Side-chain replacements in a minibinder against a bacterial peroxiredoxin

Our target was a bacterial thioredoxin-dependent peroxiredoxin: MDFSLPITSGGEFKLSELTKPLVLFFYPRDNTPGCTVENQDFSRLYPEFIKAGYEVLGISRDKHITHCNFQKKHALTHQLLADPEETVCNLFNVMKDKTMYGKPVRGIERSTFILDKEKNIIKEWRKVTVDNHAEEVLEFIKSLG

We started from this 70-residue, three-helix minibinder: SEEEEERQADIMWAFLKEAEGRIDRLQDSGLASIESWEAVLEDIFARAKKELTPKNFRKFRRDAIAYFMP

In silico complex, binder last:
Amino acid sequence: MDFSLPITSGGEFKLSELTKPLVLFFYPRDNTPGCTVENQDFSRLYPEFIKAGYEVLGISRDKHITHCNFQKKHALTHQLLADPEETVCNLFNVMKDKTMYGKPVRGIERSTFILDKEKNIIKEWRKVTVDNHAEEVLEFIKSLG
Amino acid sequence: SEEEEERQADIMWAFLKEAEGRIDRLQDSGLASIESWEAVLEDIFARAKKELTPKNFRKFRRDAIAYFMP
Repeated sequence: MDFSLPITSGGEFKLSELTKPLVLFFYPRDNTPGCTVENQDFSRLYPEFIKAGYEVLGISRDKHITHCNFQKKHALTHQLLADPEETVCNLFNVMKDKTMYGKPVRGIERSTFILDKEKNIIKEWRKVTVDNHAEEVLEFIKSLG
Repeated sequence: SEEEEERQADIMWAFLKEAEGRIDRLQDSGLASIESWEAVLEDIFARAKKELTPKNFRKFRRDAIAYFMP
């Protein structure tokens, strides 16, 4: 699989150009309580992910500039991908449709994926609750050796 | 009645869309924060409480918090 999205470090991130395994975590929206804690947890553990040889990227439908402001505000150590068109969200099937007050709404179901160097999904978490999640992902990676 | 519940649903939807628009503008302008989002929701809840039945207002408040504050 492949995709290309704006990344907070500048320019475009292209998955096919990444030469290391990836933790990709999808979250609903920048600047919300749960999503802020999730990003802060991954940011705090980011050096350990890097030491284990893994890249970590967060992704949501927020605009690139919103991601840049969010990253700066919280001094996040990992980069963020902007998917306002939902292209990658749909590729990973993380969009949930539901009805509110008789009207359709769409949102990201909090999910995390591990991709190997060949871009195969080797692990996924869906319906993620934030508490201890980044730690759980790191523990899984360490269990692989 | 079905007619009244439909009016209540329309009111809840209208407030949800107003809140979403205001929150989106805060995000776009770089002024978004948990505090600014809470201020939008407090205003929305104060006005919605006046137009919804107590049961529907409690549902609306729960739904809006879950929708906007994940």

On the target, the site included a loop and helix running from Pro28 to Cys35, a neighboring stretch from Asp62 to Lys73, and a turn between strands carrying Met100, Tyr101, Lys103 and Val105. Every structure and binding effect here was computed rather than measured. Each design was built on the best one so far, which we'll call the reference, and compared with it.

Design 1. We began in the binder's first helix, with serine in place of Ala9 and phenylalanine in place of Trp13. Predicted affinity went down sharply. Serine still lay against the target's Tyr101, as alanine had. Tryptophan, however, had spanned the target's Tyr101, Lys103 and Val105, and the smaller ring no longer reached the valine. That lost cover was a plausible cause, though the polar serine may have contributed.

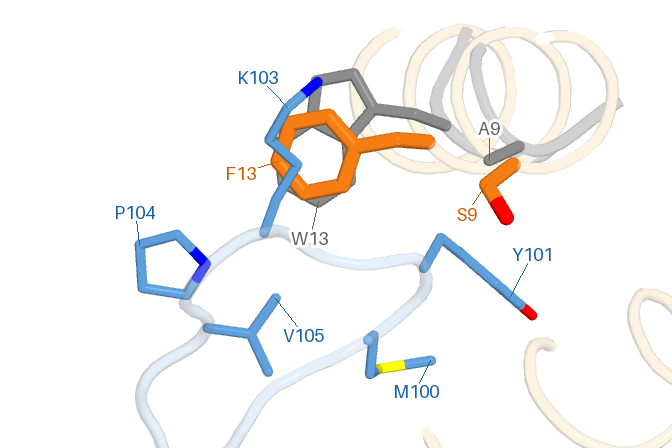
Phenylalanine in place of Trp13 and serine in place of Ala9, near the target's Tyr101, Lys103 and Val105, with old side chains gray, new ones orange and target residues blue. In every panel, a dashed line is a polar contact in that particular model; the description keeps to bonds found in a majority of the models.

Design 2. Next came tryptophan in place of Ala9 and phenylalanine in place of both Met69 and Pro70. The prediction marked this set as affinity-reducing. Trp9 added contact with the target's Gly102, and Phe69 stayed on its Pro33. The larger change came at the binder's last residue. Proline had nestled against the target's Pro28 and Thr32, its backbone hydrogen-bonded to Thr32 and Gly34. Phenylalanine lost those bonds and only grazed the surface, suggesting a poor fit for the ring.

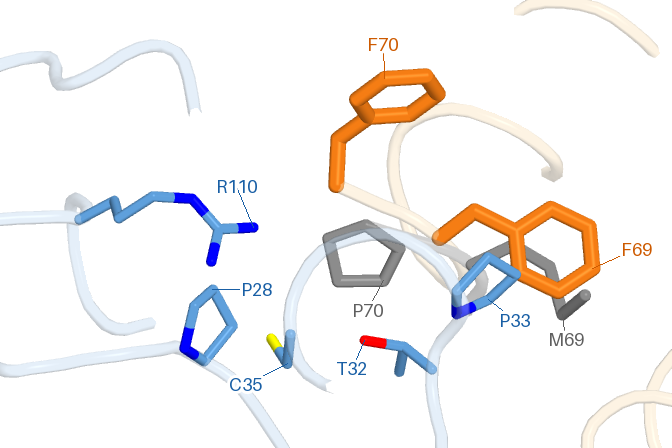
Phenylalanine in place of Pro70 and Met69, near the target's Pro28, Thr32 and Pro33.

Design 3. Here we had arginine in place of Met12 and Gly30, and glutamate in place of Tyr67. The variant was classed as strongly affinity-reducing in the model, which could not place it reliably on the target. Met12 had rested on the target's Tyr101 and Tyr67 on its Met100 and Val105, while Gly30 had hardly met the target. Charges are costly to bury against nonpolar surfaces, but without a dependable structure that explanation remained a guess.

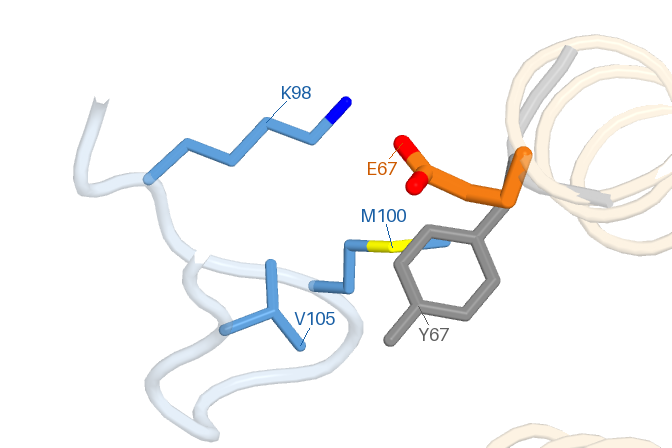
Glutamate in place of Tyr67, with the variant laid onto the earlier design's pose, near the target's Lys98, Met100 and Val105.

Design 4. With tyrosine in place of both Met69 and Pro70, the target was predicted to be engaged less well than by the reference. Tyr69 kept methionine's contact with the target's Pro33. Tyr70 gave up proline's backbone hydrogen bonds and merely brushed the target's Pro28 and Arg110. As in design 2, an aromatic ring seemed unable to seat the end of the chain.

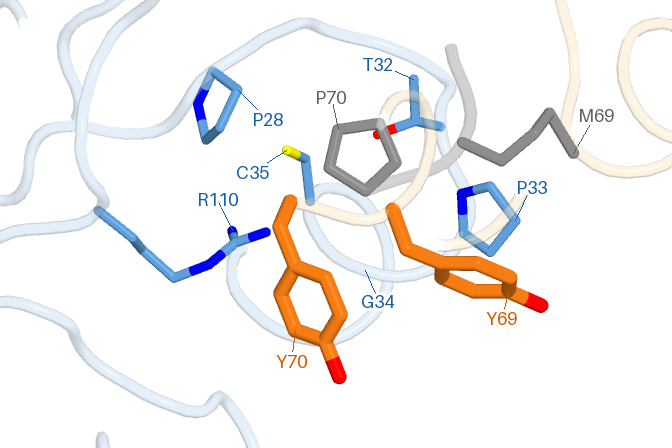
Tyrosine in place of Pro70 and Met69, near the target's Pro28, Thr32, Pro33 and Gly34.

Design 5. This one carried arginine in place of Ala32 and glutamate in place of Asp63, and it underperformed the reference in predicted binding. Ala32, in a binder loop, had touched the target's Asn31 and made a backbone hydrogen bond to its Lys73. Arginine traded these for a bond to the backbone of the target's Asp30. In the third helix, glutamate preserved aspartate's hydrogen bond to the target's Tyr101 but lost its packing on that residue and Met100. Either loss could have mattered.

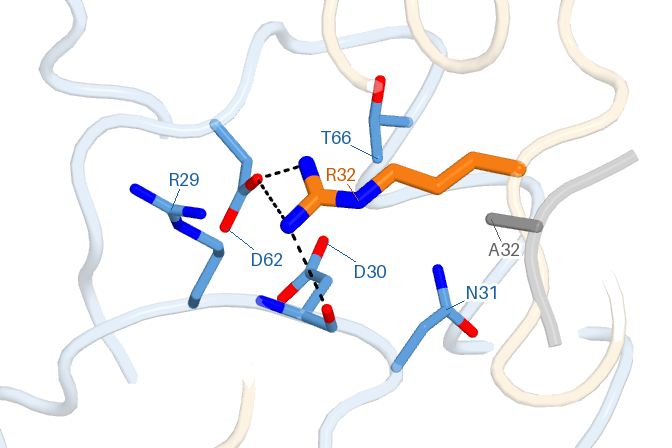
Arginine in place of Ala32, near the target's Asp30 and Asn31.

Design 6. We then had phenylalanine in place of Met12, tyrosine in place of Leu16 and valine in place of Ala32. The computed effect on binding was strongly negative. All three kept their old contacts, and Phe12 also reached the target's Met100. But the binder's Phe60 and Asp63 lost their hold on the target's Tyr101, which now hydrogen-bonded to the binder's Asn56. The added rings may have crowded the space around that tyrosine.

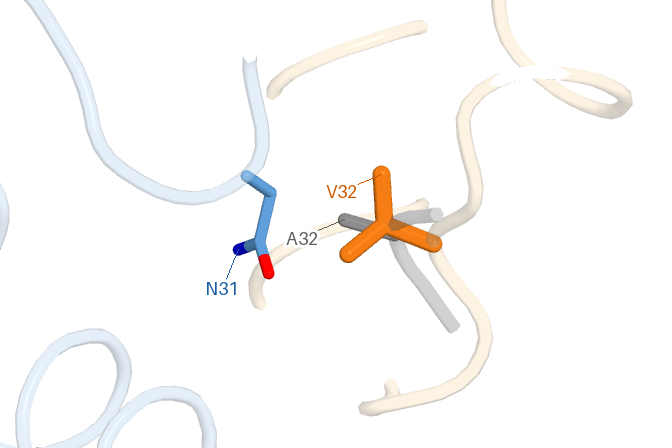
Valine in place of Ala32, beside the target's Asn31.

Design 7. With isoleucine in place of Ala9 and tryptophan in place of Tyr67, predicted affinity fell. Isoleucine remained on the target's Tyr101. Tryptophan kept tyrosine's contacts with the target's Met100 and Val105 and extended to Lys98 and Arg106, while the binder's Asp63 slipped off Met100. The contacts did not clearly explain the decline, so notice that touching more of the target was no guarantee of improvement.

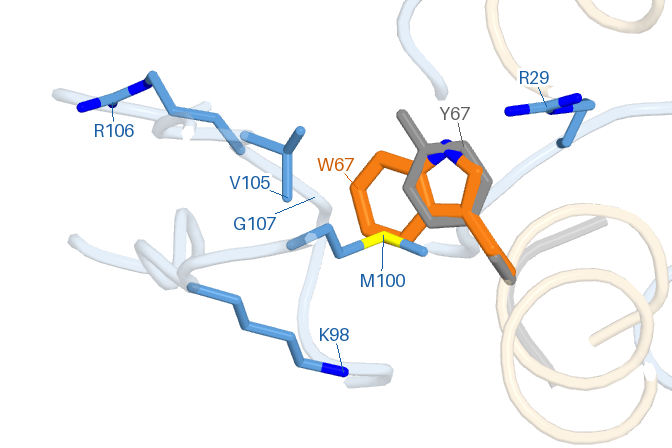
Tryptophan in place of Tyr67, near the target's Lys98, Met100, Val105 and Arg106.

Design 8. Histidine in place of Ser33, glutamine in place of Tyr67 and lysine in place of Pro70 came next, and were together labeled affinity-reducing by the prediction. The binder's position 33 went from faint contact to nothing lasting. Glutamine only skimmed the target's Met100 and Val105, where the aromatic ring had packed. Lysine still made backbone hydrogen bonds, but brought its positive charge close to the target's Lys98. Thinner packing and repulsion probably both worked against it.

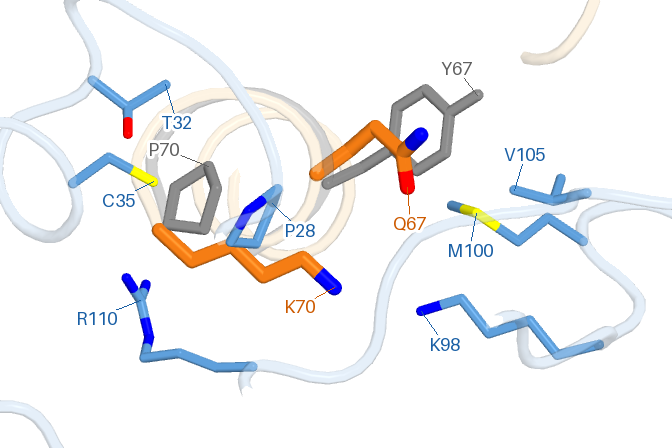
Lysine in place of Pro70 and glutamine in place of Tyr67, near the target's Thr32, Lys98, Met100 and Val105.

Design 9. This design had valine in place of Ala9, glutamate in place of Met12 and asparagine in place of Ala32. Its computed classification was strongly affinity-reducing. Valine and glutamate both stayed against the target's Tyr101, although that put a charge where nonpolar methionine had been. Asparagine lost alanine's backbone bond to the target's Lys73, and the binder's nearby Gln27 let go of the target's Asp30, Asn31 and Thr66. The loop replacement may have unsettled this polar cluster.

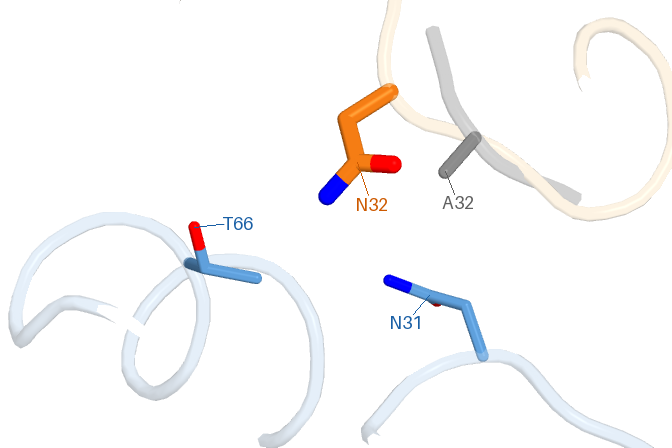
Asparagine in place of Ala32, near the target's Asn31 and Thr66.

Design 10. With histidine in place of Lys59 and threonine in place of Phe60, the modelled binder engaged the target less well than the reference did. Position 59 was marginal before and after. Phe60 had packed against the target's Tyr101, which the short threonine scarcely reached. The binder's Asp63 also lost packing on that tyrosine, and its Tyr67 left the target's Val105. We could infer that a large side chain at 60 helped seat the third helix.

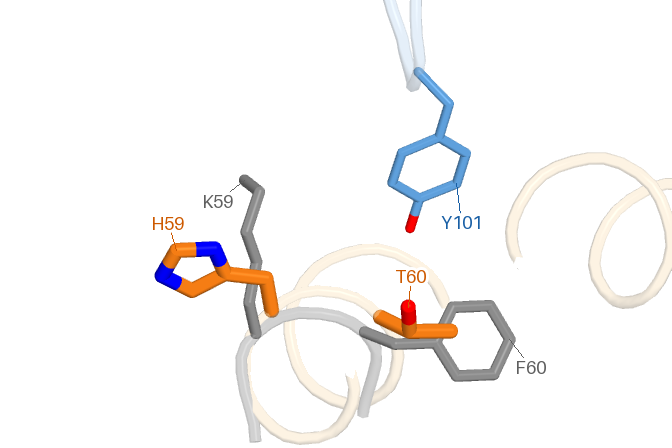
Threonine in place of Phe60 and histidine in place of Lys59, near the target's Tyr101.

Design 11. Phenylalanine in place of Tyr67 and tyrosine in place of Phe68 simply moved a hydroxyl along by one residue. The pair fell short of the reference in predicted binding. Position 67 still packed on the target's Met100 and Val105, and position 68 still just grazed its Arg29 and Thr32. The contacts offered no explanation.

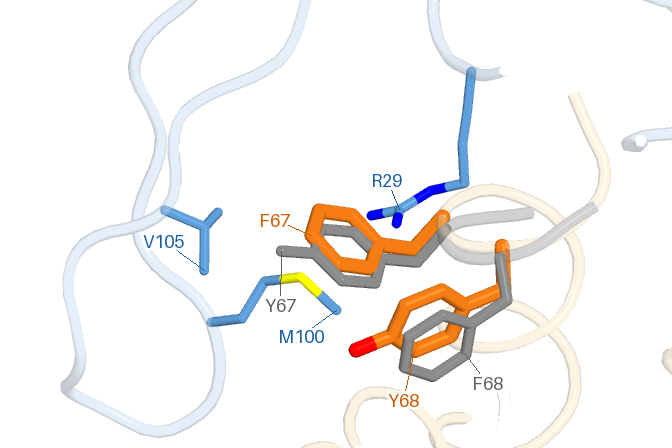
Phenylalanine in place of Tyr67 and tyrosine in place of Phe68, near the target's Arg29, Met100 and Val105.

Design 12. Here we had glycine in place of Met12, glutamine in place of Glu20 and tryptophan in place of Phe60. The predicted effect on binding was negative, and large. Position 20 remained barely in reach of the target's Arg29, and Trp60 kept contact with its Tyr101. Glycine, having no side chain, nearly abandoned that tyrosine, which also lost packing from the binder's Trp13 and the hydrogen bond from its Asp63. Removing methionine probably left a gap, and glycine can also weaken a helix.

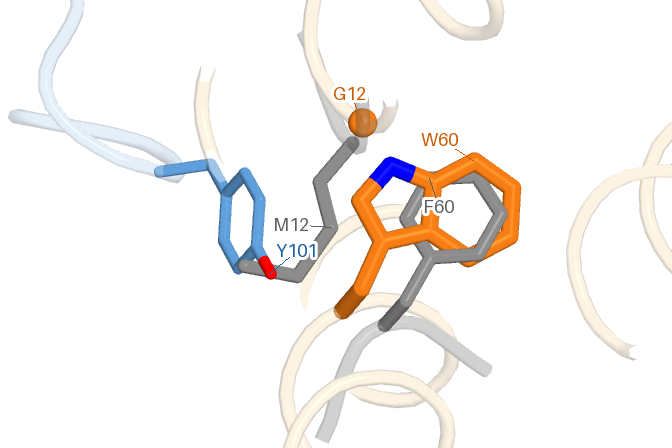
Tryptophan in place of Phe60 and glycine in place of Met12, near the target's Tyr101.

Design 13. With arginine in place of Glu6 and leucine in place of Phe68, predicted affinity went up. Neither residue at position 6 made lasting contact with the target. Phe68 had only brushed it, whereas Leu68 hydrogen-bonded through its backbone to the target's Arg29. The smaller side chain may have let the backbone approach, though an indirect effect of Arg6 could not be excluded. Both replacements were carried forward in the new reference.

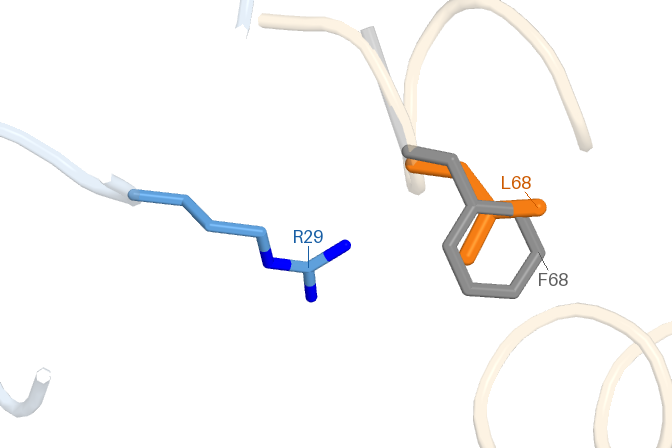
Leucine in place of Phe68, beside the target's Arg29.

Design 14. In the second helix, we had phenylalanine in place of Trp37, alanine in place of Glu38 and valine in place of Ile44. The prediction marked these as affinity-enhancing. Phenylalanine packed on the target's Asn31 and Thr32, just as tryptophan had in the reference, and the other two positions made no sustained target contact. The contacts therefore left the gain unexplained, although a subtler fit or a steadier helix was possible. This design became the reference, with all three replacements.

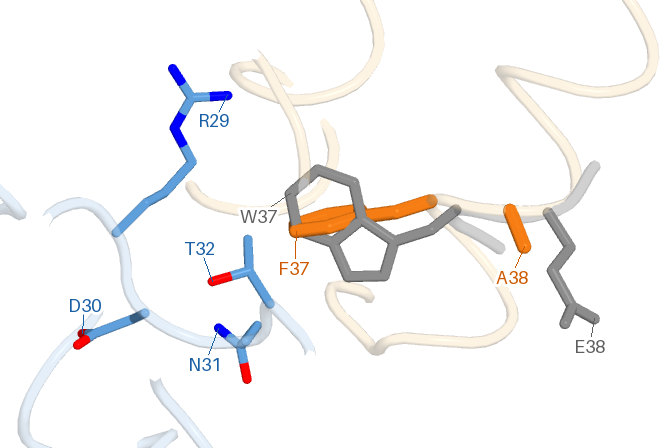
Phenylalanine in place of Trp37 and alanine in place of Glu38, with the target's Asn31 and Thr32.

Design 15. Aspartate in place of Glu20, threonine in place of Ile34 and asparagine in place of Phe37 were classed together as roughly affinity-neutral in the model. Aspartate turned a faint contact into a salt bridge with the target's Arg29. Threonine kept isoleucine's contact with the target's Pro33, reached Thr32 and hydrogen-bonded to Thr36. Asparagine exchanged the ring's packing for a bond to the backbone of the target's Asn31. The new bonds perhaps just repaid the lost packing and the cost of shedding water. We kept the reference.

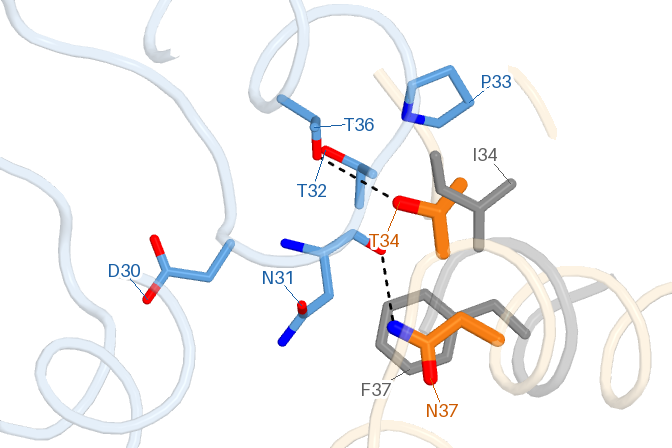
Threonine in place of Ile34 and asparagine in place of Phe37, near the target's Asn31, Thr32, Pro33 and Thr36.

Design 16. With glutamate in place of Ala9, methionine in place of Gln27 and lysine in place of Phe60, the target was predicted to be held less well than by the reference. Positions 9 and 60 still met the target's Tyr101, and new polar contacts appeared nearby. But Gln27 had hydrogen-bonded to the target's Asn31, Asp62 and Asp30 backbone. Methionine, lacking the amide, could only pack against the target's Arg29 and Thr66, which likely contributed to the decline.

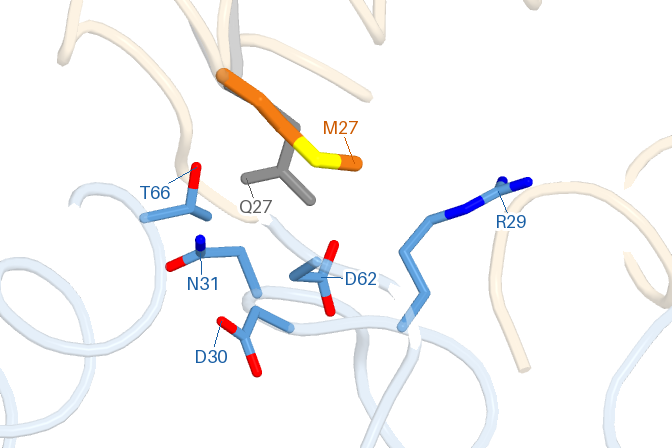
Methionine in place of Gln27, near the target's Arg29, Asp30, Asn31, Asp62 and Thr66.

Design 17. Glycine in place of Leu16, glutamate in place of Ala32 and leucine in place of Pro70 left the design far behind the reference in predicted binding. Leu70 retained proline's contacts, and Glu32 exchanged alanine's for a salt bridge with the target's Lys73. Glycine, though, gave up leucine's packing on the target's Met100 and Tyr101, and the binder's Gln27 lost the target's Asn31 and Thr66. The new polar contacts apparently could not make up for those losses.

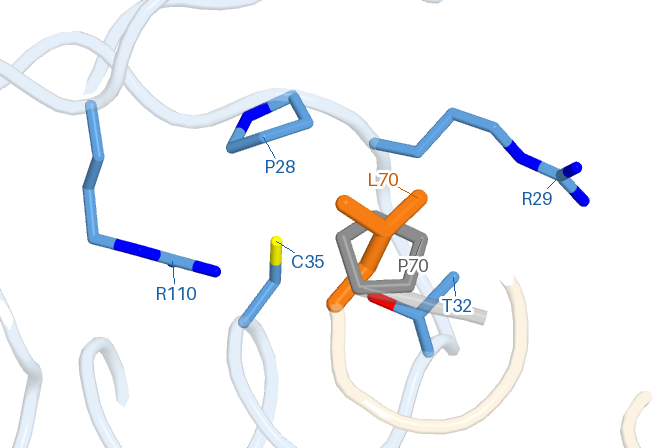
Leucine in place of Pro70, near the target's Pro28, Thr32 and Cys35.

Design 18. This design paired methionine in place of Gln27 with leucine in place of Ala32. The computed effect on binding was strongly negative. Methionine again forfeited glutamine's hydrogen bonds. Leucine kept alanine's contacts, but the binder's Ile34 and Phe37 came away from the target's Pro33 and Asn31, and its Leu16 left the target's Tyr101. Extra bulk in the loop may have compounded the loss of the polar anchor.

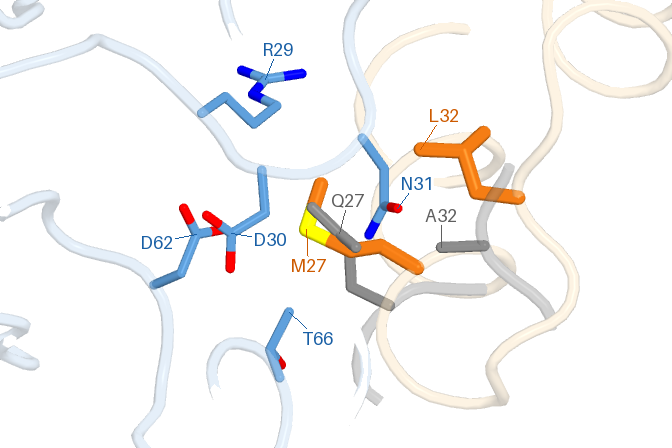
Methionine in place of Gln27 and leucine in place of Ala32, near the target's Arg29, Asp30, Asn31, Asp62 and Thr66.

The best overall was design 14, carrying Arg6, Phe37, Ala38, Val44 and Leu68. Its interface was modelled with confidence, and it was predicted to bind far better than the starting design.

Its sequence was: SEEEERRQADIMWAFLKEAEGRIDRLQDSGLASIESFAAVLEDVFARAKKELTPKNFRKFRRDAIAYLMP

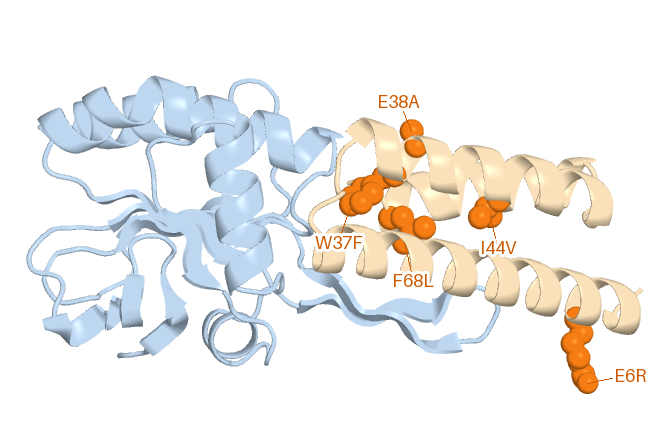
The whole final complex, with the target pale blue, the binder pale orange and the side chains that differ from the start as orange spheres.

So what did this target want? Since replacements always came in groups, the lessons for single positions were inferences. Around the target's Met100, Tyr101 and Val105, the predictions favored a fitted, largely nonpolar surface from the binder's Ala9, Met12, Trp13, Leu16, Phe60 and Tyr67, with Asp63 hydrogen-bonding to Tyr101. Designs that hollowed out this surface, enlarged its side chains or added charge to it all fared worse.

Along the target's Pro28 to Gly34 stretch, the predictions favored the amide of the binder's Gln27, a small alanine at 32 and proline at 70, with leucine at 68 and its backbone bond to the target's Arg29. The binder's Ile34 and Met69 covered the target's Pro33, and its Asp28 paired with the target's Lys63. Binder positions 34 and 37 were more forgiving, accepting polar residues when Asp20 came with them. The things to avoid, by these predictions, were a nonpolar residue at 27, anything larger at 32, and an aromatic ring or a positive side chain at 70.